# Recognition of MraZ by a nanobody

An arginine stands out from a loop of the bacterial transcriptional regulator MraZ, at the edge of a patch of phenylalanine and leucine side chains. Beyond that patch lies a cluster of acidic residues, so a nanobody spanning the site meets positive charge, nonpolar surface and negative charge in turn.

Target sequence: MFRGEHHYSLDDKGRVVLPSKFRRALGDTVVVTRGLDECVAVYAPAEWAKNEKKLRALPVSRRDFARFMLSSAEDIELDKQGRVSIPQHLREYAKIDREAVVVGMGNRLEIWGLANWKRYIAEVQAKAPALASELEDLSI

Starting nanobody: EVQLVESGGGLVQPGRSLTLSCAASGFTIRRYFMGWYRQAPGKQRELVAAIYFSYKDYADSVKGRFTISRDNAKNSIYLQMNSLRPEDTALYYCAAYRYFSPRDYWGQGTQVTVSS

Here is the predicted structure of the unmutated complex.
């Protein structure tokens, strides 16, 4: 069960520690990808395989989205301290500098730059009243 | 109501430049996959350029000549088209979708004609 936010610093090799309670579910090798937001997604290989199958089955009208996701995916072995080395192109996409927030998302982790995470949370908070109204409509 | 409104099309001579704009209303573009598509008479609609956050992708035929960009504050995307050729003549559409959503939003299109 992945809960809460975990604040970490990246080292000078672009590595960030993953919370130890997530490592058993992830295993020793993870798949890192572009997130659906400006973040990095981290999957266990078996979970990524499910997503990869879905992406390959998308219609031609979603080819650019499939390429967006699939072209970013890299297998990364965690080190003995449970750190993941985030590829530079993913750090650039997610605008991760020195401070990161690791967030549990059920079937994956997300690694956010601190500034992006704060902006995301502020945006969600600003939309909460309107979102509650829309969710009532979805109950139909 | 969701709307995408393209503008900036016109008749231009080969080698010239044109900037297309697509203004969105009824939703915030920040978390949408957005793109420019074009359709020449008698041909199928094709992707020209796509943008999602900082990720950009281009059709091979326009790489190096066209640049897609986004301005979240204006809720708009743009297509800078340089070194225009007669084969770029088409109706240009703006489109938006969320990754797994079946719903796409489309504009009405803006005509670009490249001719002497």

All structures and effects on binding described here are computed predictions, with no laboratory measurement behind them. Residues are numbered sequentially along each chain, without an antibody numbering scheme. Each variant is made from, and compared with, the best design so far, called the reference.

## CDR1 and the base of CDR3

The first variant combines R30T in CDR1 with Y97F in CDR3. In the starting nanobody, R30 forms salt bridges with target E38 and E123, close to the like charge of target R119. Binder Y97 rests against target R62 and F65 and hydrogen bonds to D64. The variant scores far below the reference and yields no reliable model of the complex. Losing the charge or the hydroxyl could be responsible, and this pair cannot separate them.

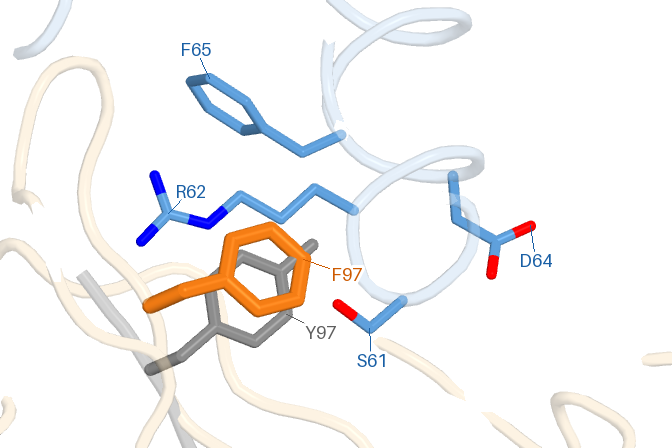
Y97F, with the old side chain in gray, the new one in orange, and target S61, R62, D64 and F65 in blue. Throughout, dashed lines are the polar contacts of just the one model drawn; the text goes by what most predictions agree on, which may be fewer bonds.

S54I and Y97N change a CDR2 serine that only grazes target Y93 and the same tyrosine beside target R62, D64 and F65. This pair also scores far below the reference, with its placement uncertain. Asparagine is polar but lacks the reach and ring of tyrosine, a plausible cost, although the bulkier isoleucine may contribute.

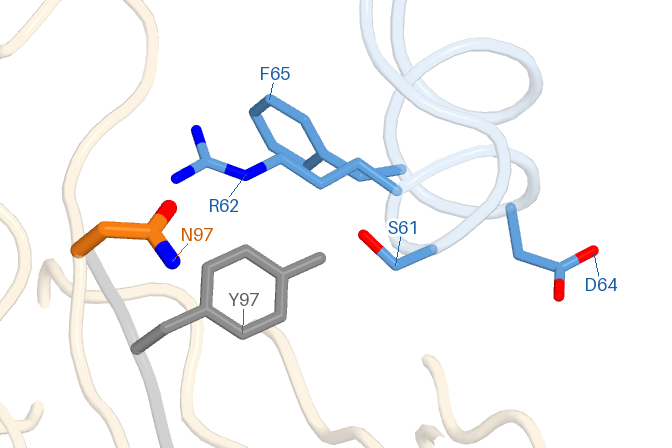
Y97N beside target S61, R62, D64 and F65.

R31Y replaces a CDR1 arginine that pairs with target D37 and E123 and lies against Y120. The variant scores below the reference. No dependable pose shows where the tyrosine goes, but a neutral ring cannot form salt bridges, which suggests that this acidic corner prefers a cation.

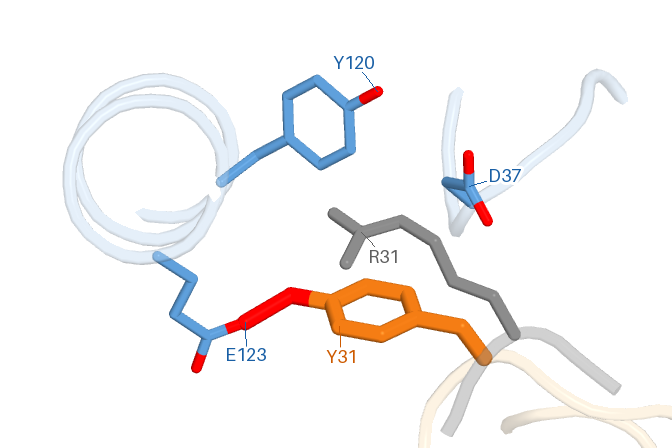
R31Y with target D37, Y120 and E123.

## CDR2 and the neighboring acidic cluster

Y52H alters a CDR2 residue that hydrogen bonds to the backbone of target L36 and presses against L36 and F68. It scores above the starting design and becomes the reference. Histidine keeps the hydrogen bond and the F68 contact while giving up the packing against L36. Elsewhere, binder Y97 settles against target D64, binder F33 leaves it, and binder S101 loses a backbone hydrogen bond to target R62. The contacts do not clearly explain the gain; perhaps a smaller ring reaches the backbone with less crowding.

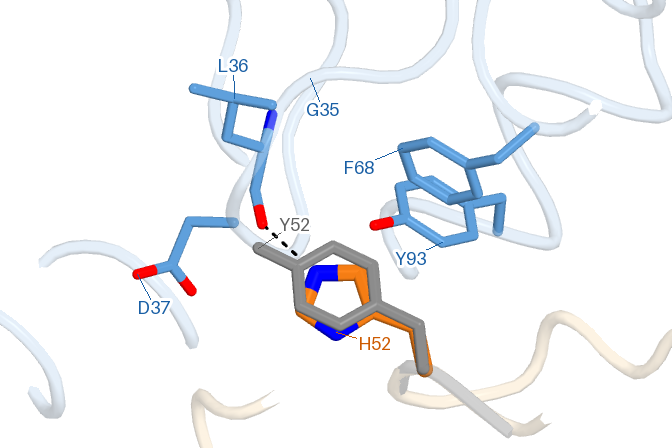
Y52H among target G35, L36, D37, F68 and Y93.

R30F removes the binder arginine that bridges to target E38 and E123 near R119. The variant scores about level with the reference and is not kept. Phenylalanine only brushes those residues, so the salt bridges seem to be worth little on balance, possibly because repulsion from R119 offsets them. This also casts more suspicion on Y97F in the first variant, though threonine was never tested alone.

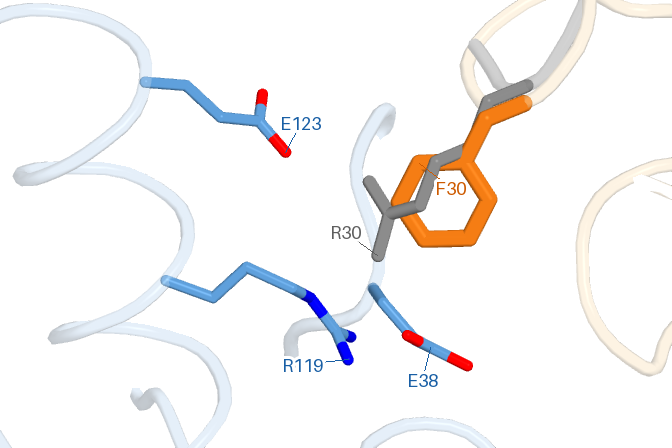
R30F near target E38, R119 and E123.

R31H exchanges the adjacent arginine, partner of target D37, E123 and Y120, for a shorter, mostly neutral side chain. The result scores below the reference. Histidine retains just a hydrogen bond to D37. In CDR3, F100 shifts from target L36 to L58 and F65, and binder S101 regains its bond to target R62, but these changes apparently do not repay the lost salt bridges and packing.

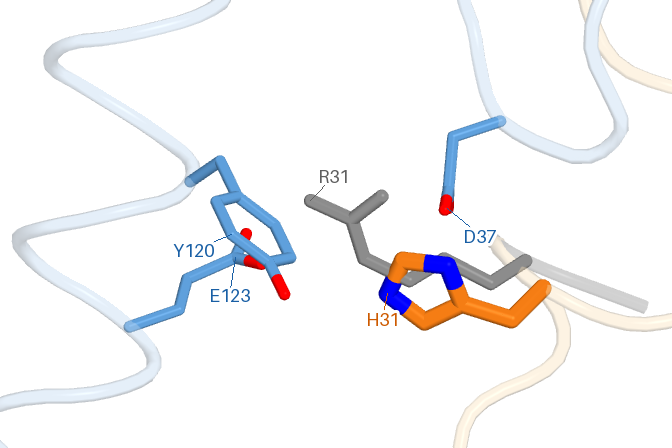
R31H facing target D37, Y120 and E123.

H52W enlarges the CDR2 ring that bonds to the backbone of target L36 and touches F68. It scores far below the reference, and the nanobody cannot be placed with confidence. Histidine, tyrosine and tryptophan thus fare progressively worse as they grow, consistent with limited room at this position.

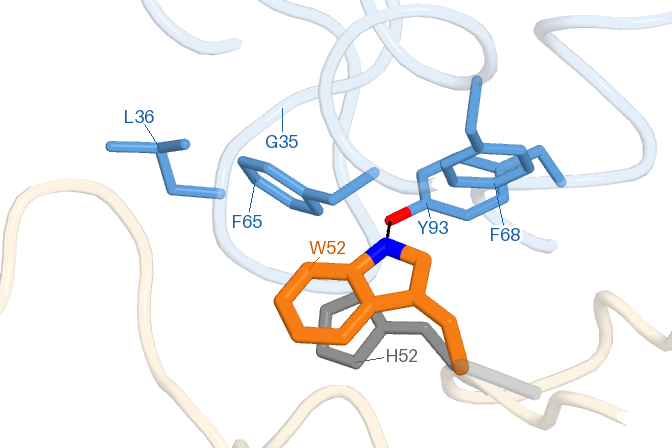
H52W with target G35, L36, F65, F68 and Y93.

## The nonpolar patch

The next variant pairs R31H with F100W. In the reference, binder R31 engages target D37, E123 and Y120, while F100 in CDR3 leans on target L36. The pair scores above the reference, and both mutations are carried forward. Binder H31 makes only glancing contact with the acids, but W100 spreads across target K54, L55, L58 and F65. Binder Y99 adds hydrogen bonds to the backbone of target L36 and, through its own backbone, to target R62; binder F33 again meets target D64. Since R31H alone was unfavorable in the same background, the gain points to tryptophan, whose broad ring probably covers more nonpolar surface.

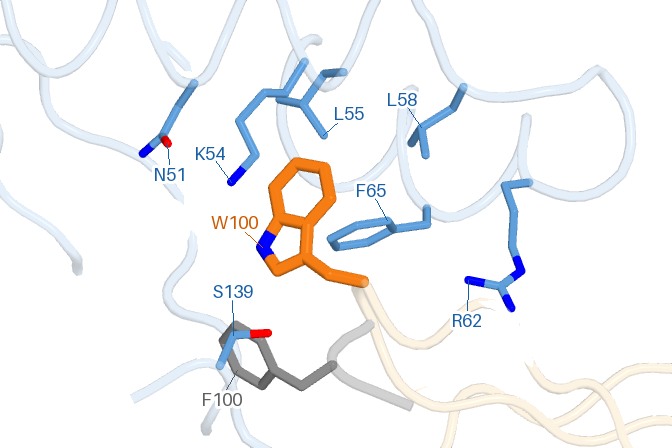
F100W, with the old binder laid onto the new pose, near target residues including K54, L55, L58 and F65.

F33Y adds a hydroxyl to a CDR1 ring nestled against target D64, F65 and F68. This variant scores far below the reference and has no trustworthy pose. A likely reason is that the hydroxyl enters a snug, largely nonpolar space, where it would have to shed water without finding a well-placed partner.

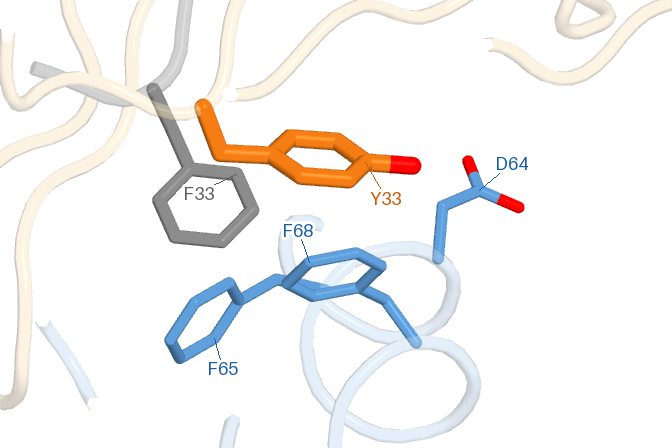
F33Y against target D64, F65 and F68.

Y99G deletes a CDR3 side chain that contacts target L36 and F65 and hydrogen bonds to the L36 backbone. The variant scores above the reference and replaces it. Glycine preserves the bond from the binder's main chain to target R62, and binder F33 trades its contact with target D64 for one with L36. Lost contacts do not explain an improvement, but glycine may let the loop bend more easily or make room for the neighboring rings.

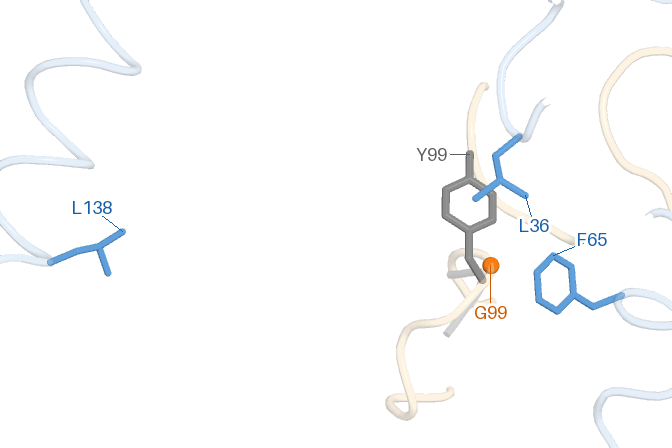
Y99G with target L36, F65 and L138.

Y55H and G99I come together. Binder Y55, in CDR2, lies against target R34 and F68, and binder G99 offers its backbone to target R62. The combination scores far below the reference, leaving the binding geometry unresolved. A branched isoleucine may restrict the loop, and histidine may cover the target less well than tyrosine; neither effect is isolated.

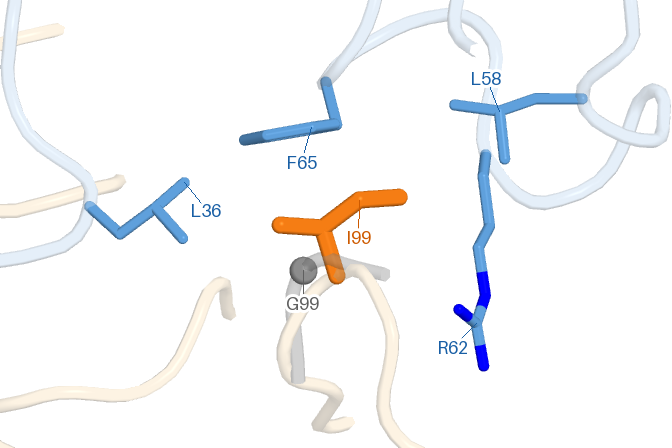
G99I near target L36, L58, R62 and F65.

## Around the target's R62 loop

Y97I and W100F shrink two CDR3 aromatics. Binder Y97 now lies against target R62, D64 and F65, hydrogen bonding to D64 and the F65 backbone, while binder W100 covers target K54, L55 and F65. The variant scores far below the reference. Isoleucine reaches only R62, and phenylalanine only K54 and L55, so both let go of F65. Among other shifts, binder Y37 loses its bond to the backbone of target S61 and binder A50 parts from target D64, although binder P102 gains a backbone bond to target R62. The smaller side chains probably leave this surface poorly filled, with the share of each unknown.

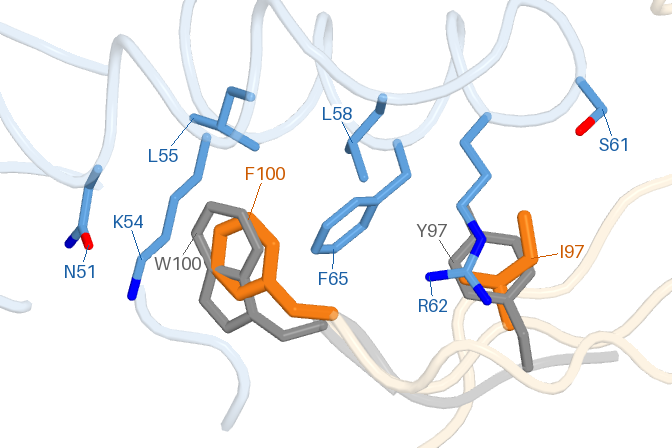
W100F and Y97I with target residues including K54, L55, S61, R62 and F65.

G99I is next paired with D104R. Both original CDR3 residues hold target R62, the glycine through its backbone and the aspartate through a salt bridge. This design scores far below the reference, and no credible complex emerges. Charge reversal would set arginine against arginine, but G99I also appeared in an earlier unfavorable pair, so either mutation could account for the drop.

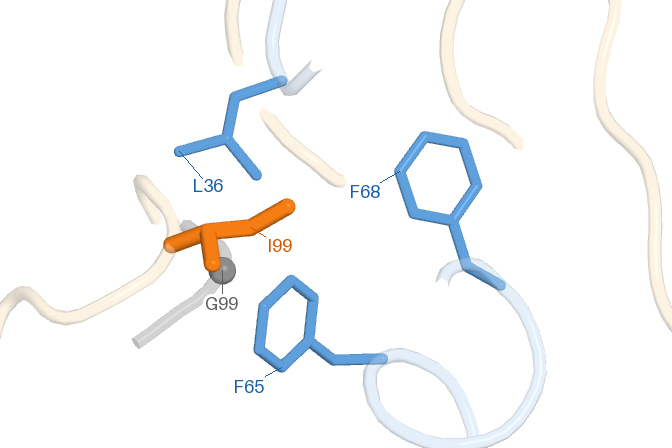
G99I beside target L36, F65 and F68.

S101E puts an acid at a CDR3 position whose backbone hydrogen bonds to target R62 in the current reference. It scores about the same, and serine stays. The bond persists and binder P102 adds its own backbone bond to R62, but the glutamate forms no salt bridge, suggesting that its side chain contributes little.

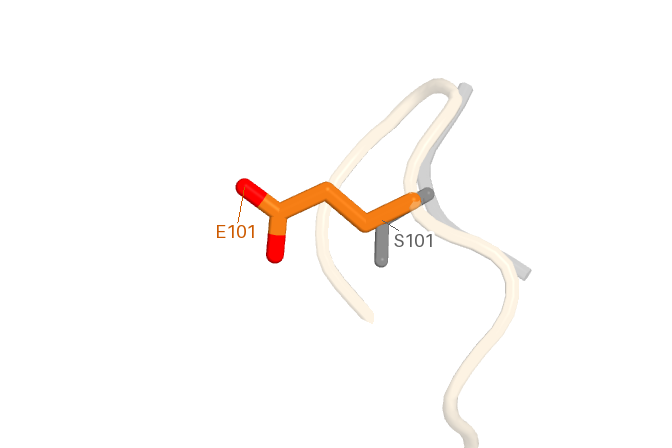
S101E, with no target residue close enough to be drawn.

H31R and S101D alter the CDR1 histidine, now hydrogen bonded to target D37, and the CDR3 serine whose backbone meets target R62. Together they score above the reference, and both are kept. Binder R31 recovers its salt bridges to target D37 and E123 and its contact with Y120, despite the nearby positive charge of target K127. Binder D101 behaves much as glutamate did, with its backbone and that of P102 bonding to target R62. The earlier single mutations make arginine the likelier source of the gain, though aspartate may help.

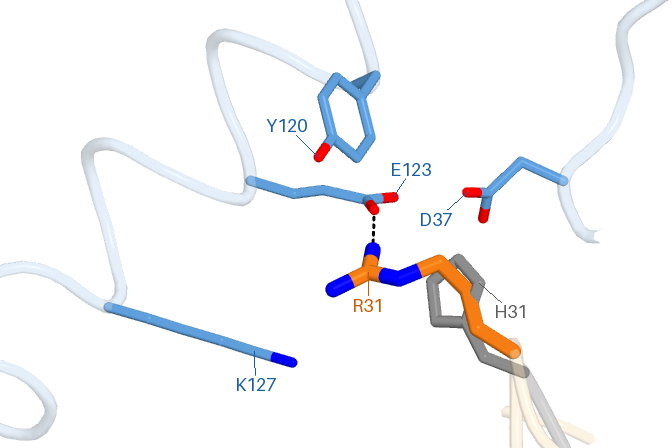
H31R with target D37, Y120, E123 and K127.

F53V and Y97M replace two rings with aliphatic side chains. Binder F53, in CDR2, rests on target D37, E38 and Y93, and binder Y97 both packs and hydrogen bonds among target R62, D64 and F65. The variant scores far below the reference, with no reliable pose to inspect. Methionine cannot reproduce the tyrosine's hydrogen bonds and valine covers less surface than phenylalanine, so both may be costly.

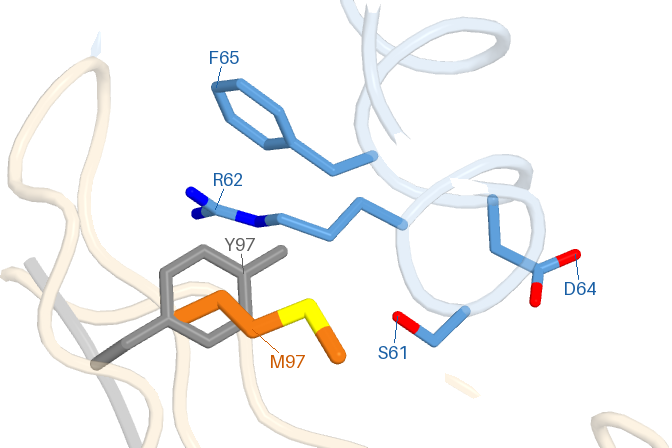
Y97M near target S61, R62, D64 and F65.

## The interface as a whole

The best design carries Y52H, Y99G, F100W and S101D, with its original R31 restored. It scores far above the starting nanobody, and its interface is predicted with confidence.

Final nanobody: EVQLVESGGGLVQPGRSLTLSCAASGFTIRRYFMGWYRQAPGKQRELVAAIHFSYKDYADSVKGRFTISRDNAKNSIYLQMNSLRPEDTALYYCAAYRGWDPRDYWGQGTQVTVSS

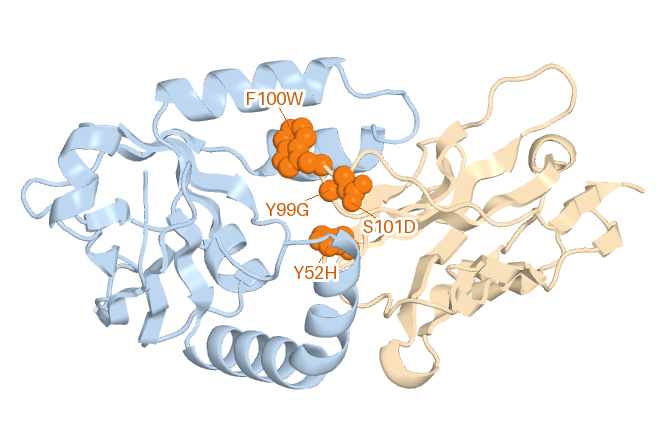
The whole final complex, with the target in pale blue, the binder in pale orange and side chains that differ from the start as orange spheres.

On the nonpolar patch, the predictions favor rings matched to their spaces: phenylalanine at binder position 33 against target L36, F65 and F68; a compact histidine at binder position 52, bonded to the target L36 backbone; and tryptophan at binder position 100 across target K54, L55 and F65. At the acidic cluster they favor binder R31, whereas binder position 30 tolerates phenylalanine in place of its charge.

Around target R62, the favored CDR3 has glycine at 99, offers backbone hydrogen bonds from 99, 101 and 102, and supplies an acid at 104. Position 101 accepts serine or an acid. Binder Y97 appears central, since every variant lacking it scores far lower, though each carries a second mutation. The same caution applies to the case for keeping binder F53, Y55 and D104.

In the binder, the predictions disfavor a hydroxyl on the ring at 33, a large ring at 52 and a neutral ring at 31. Less directly, they argue against isoleucine at 99, smaller side chains at 97 and 100, and a positive charge facing target R62.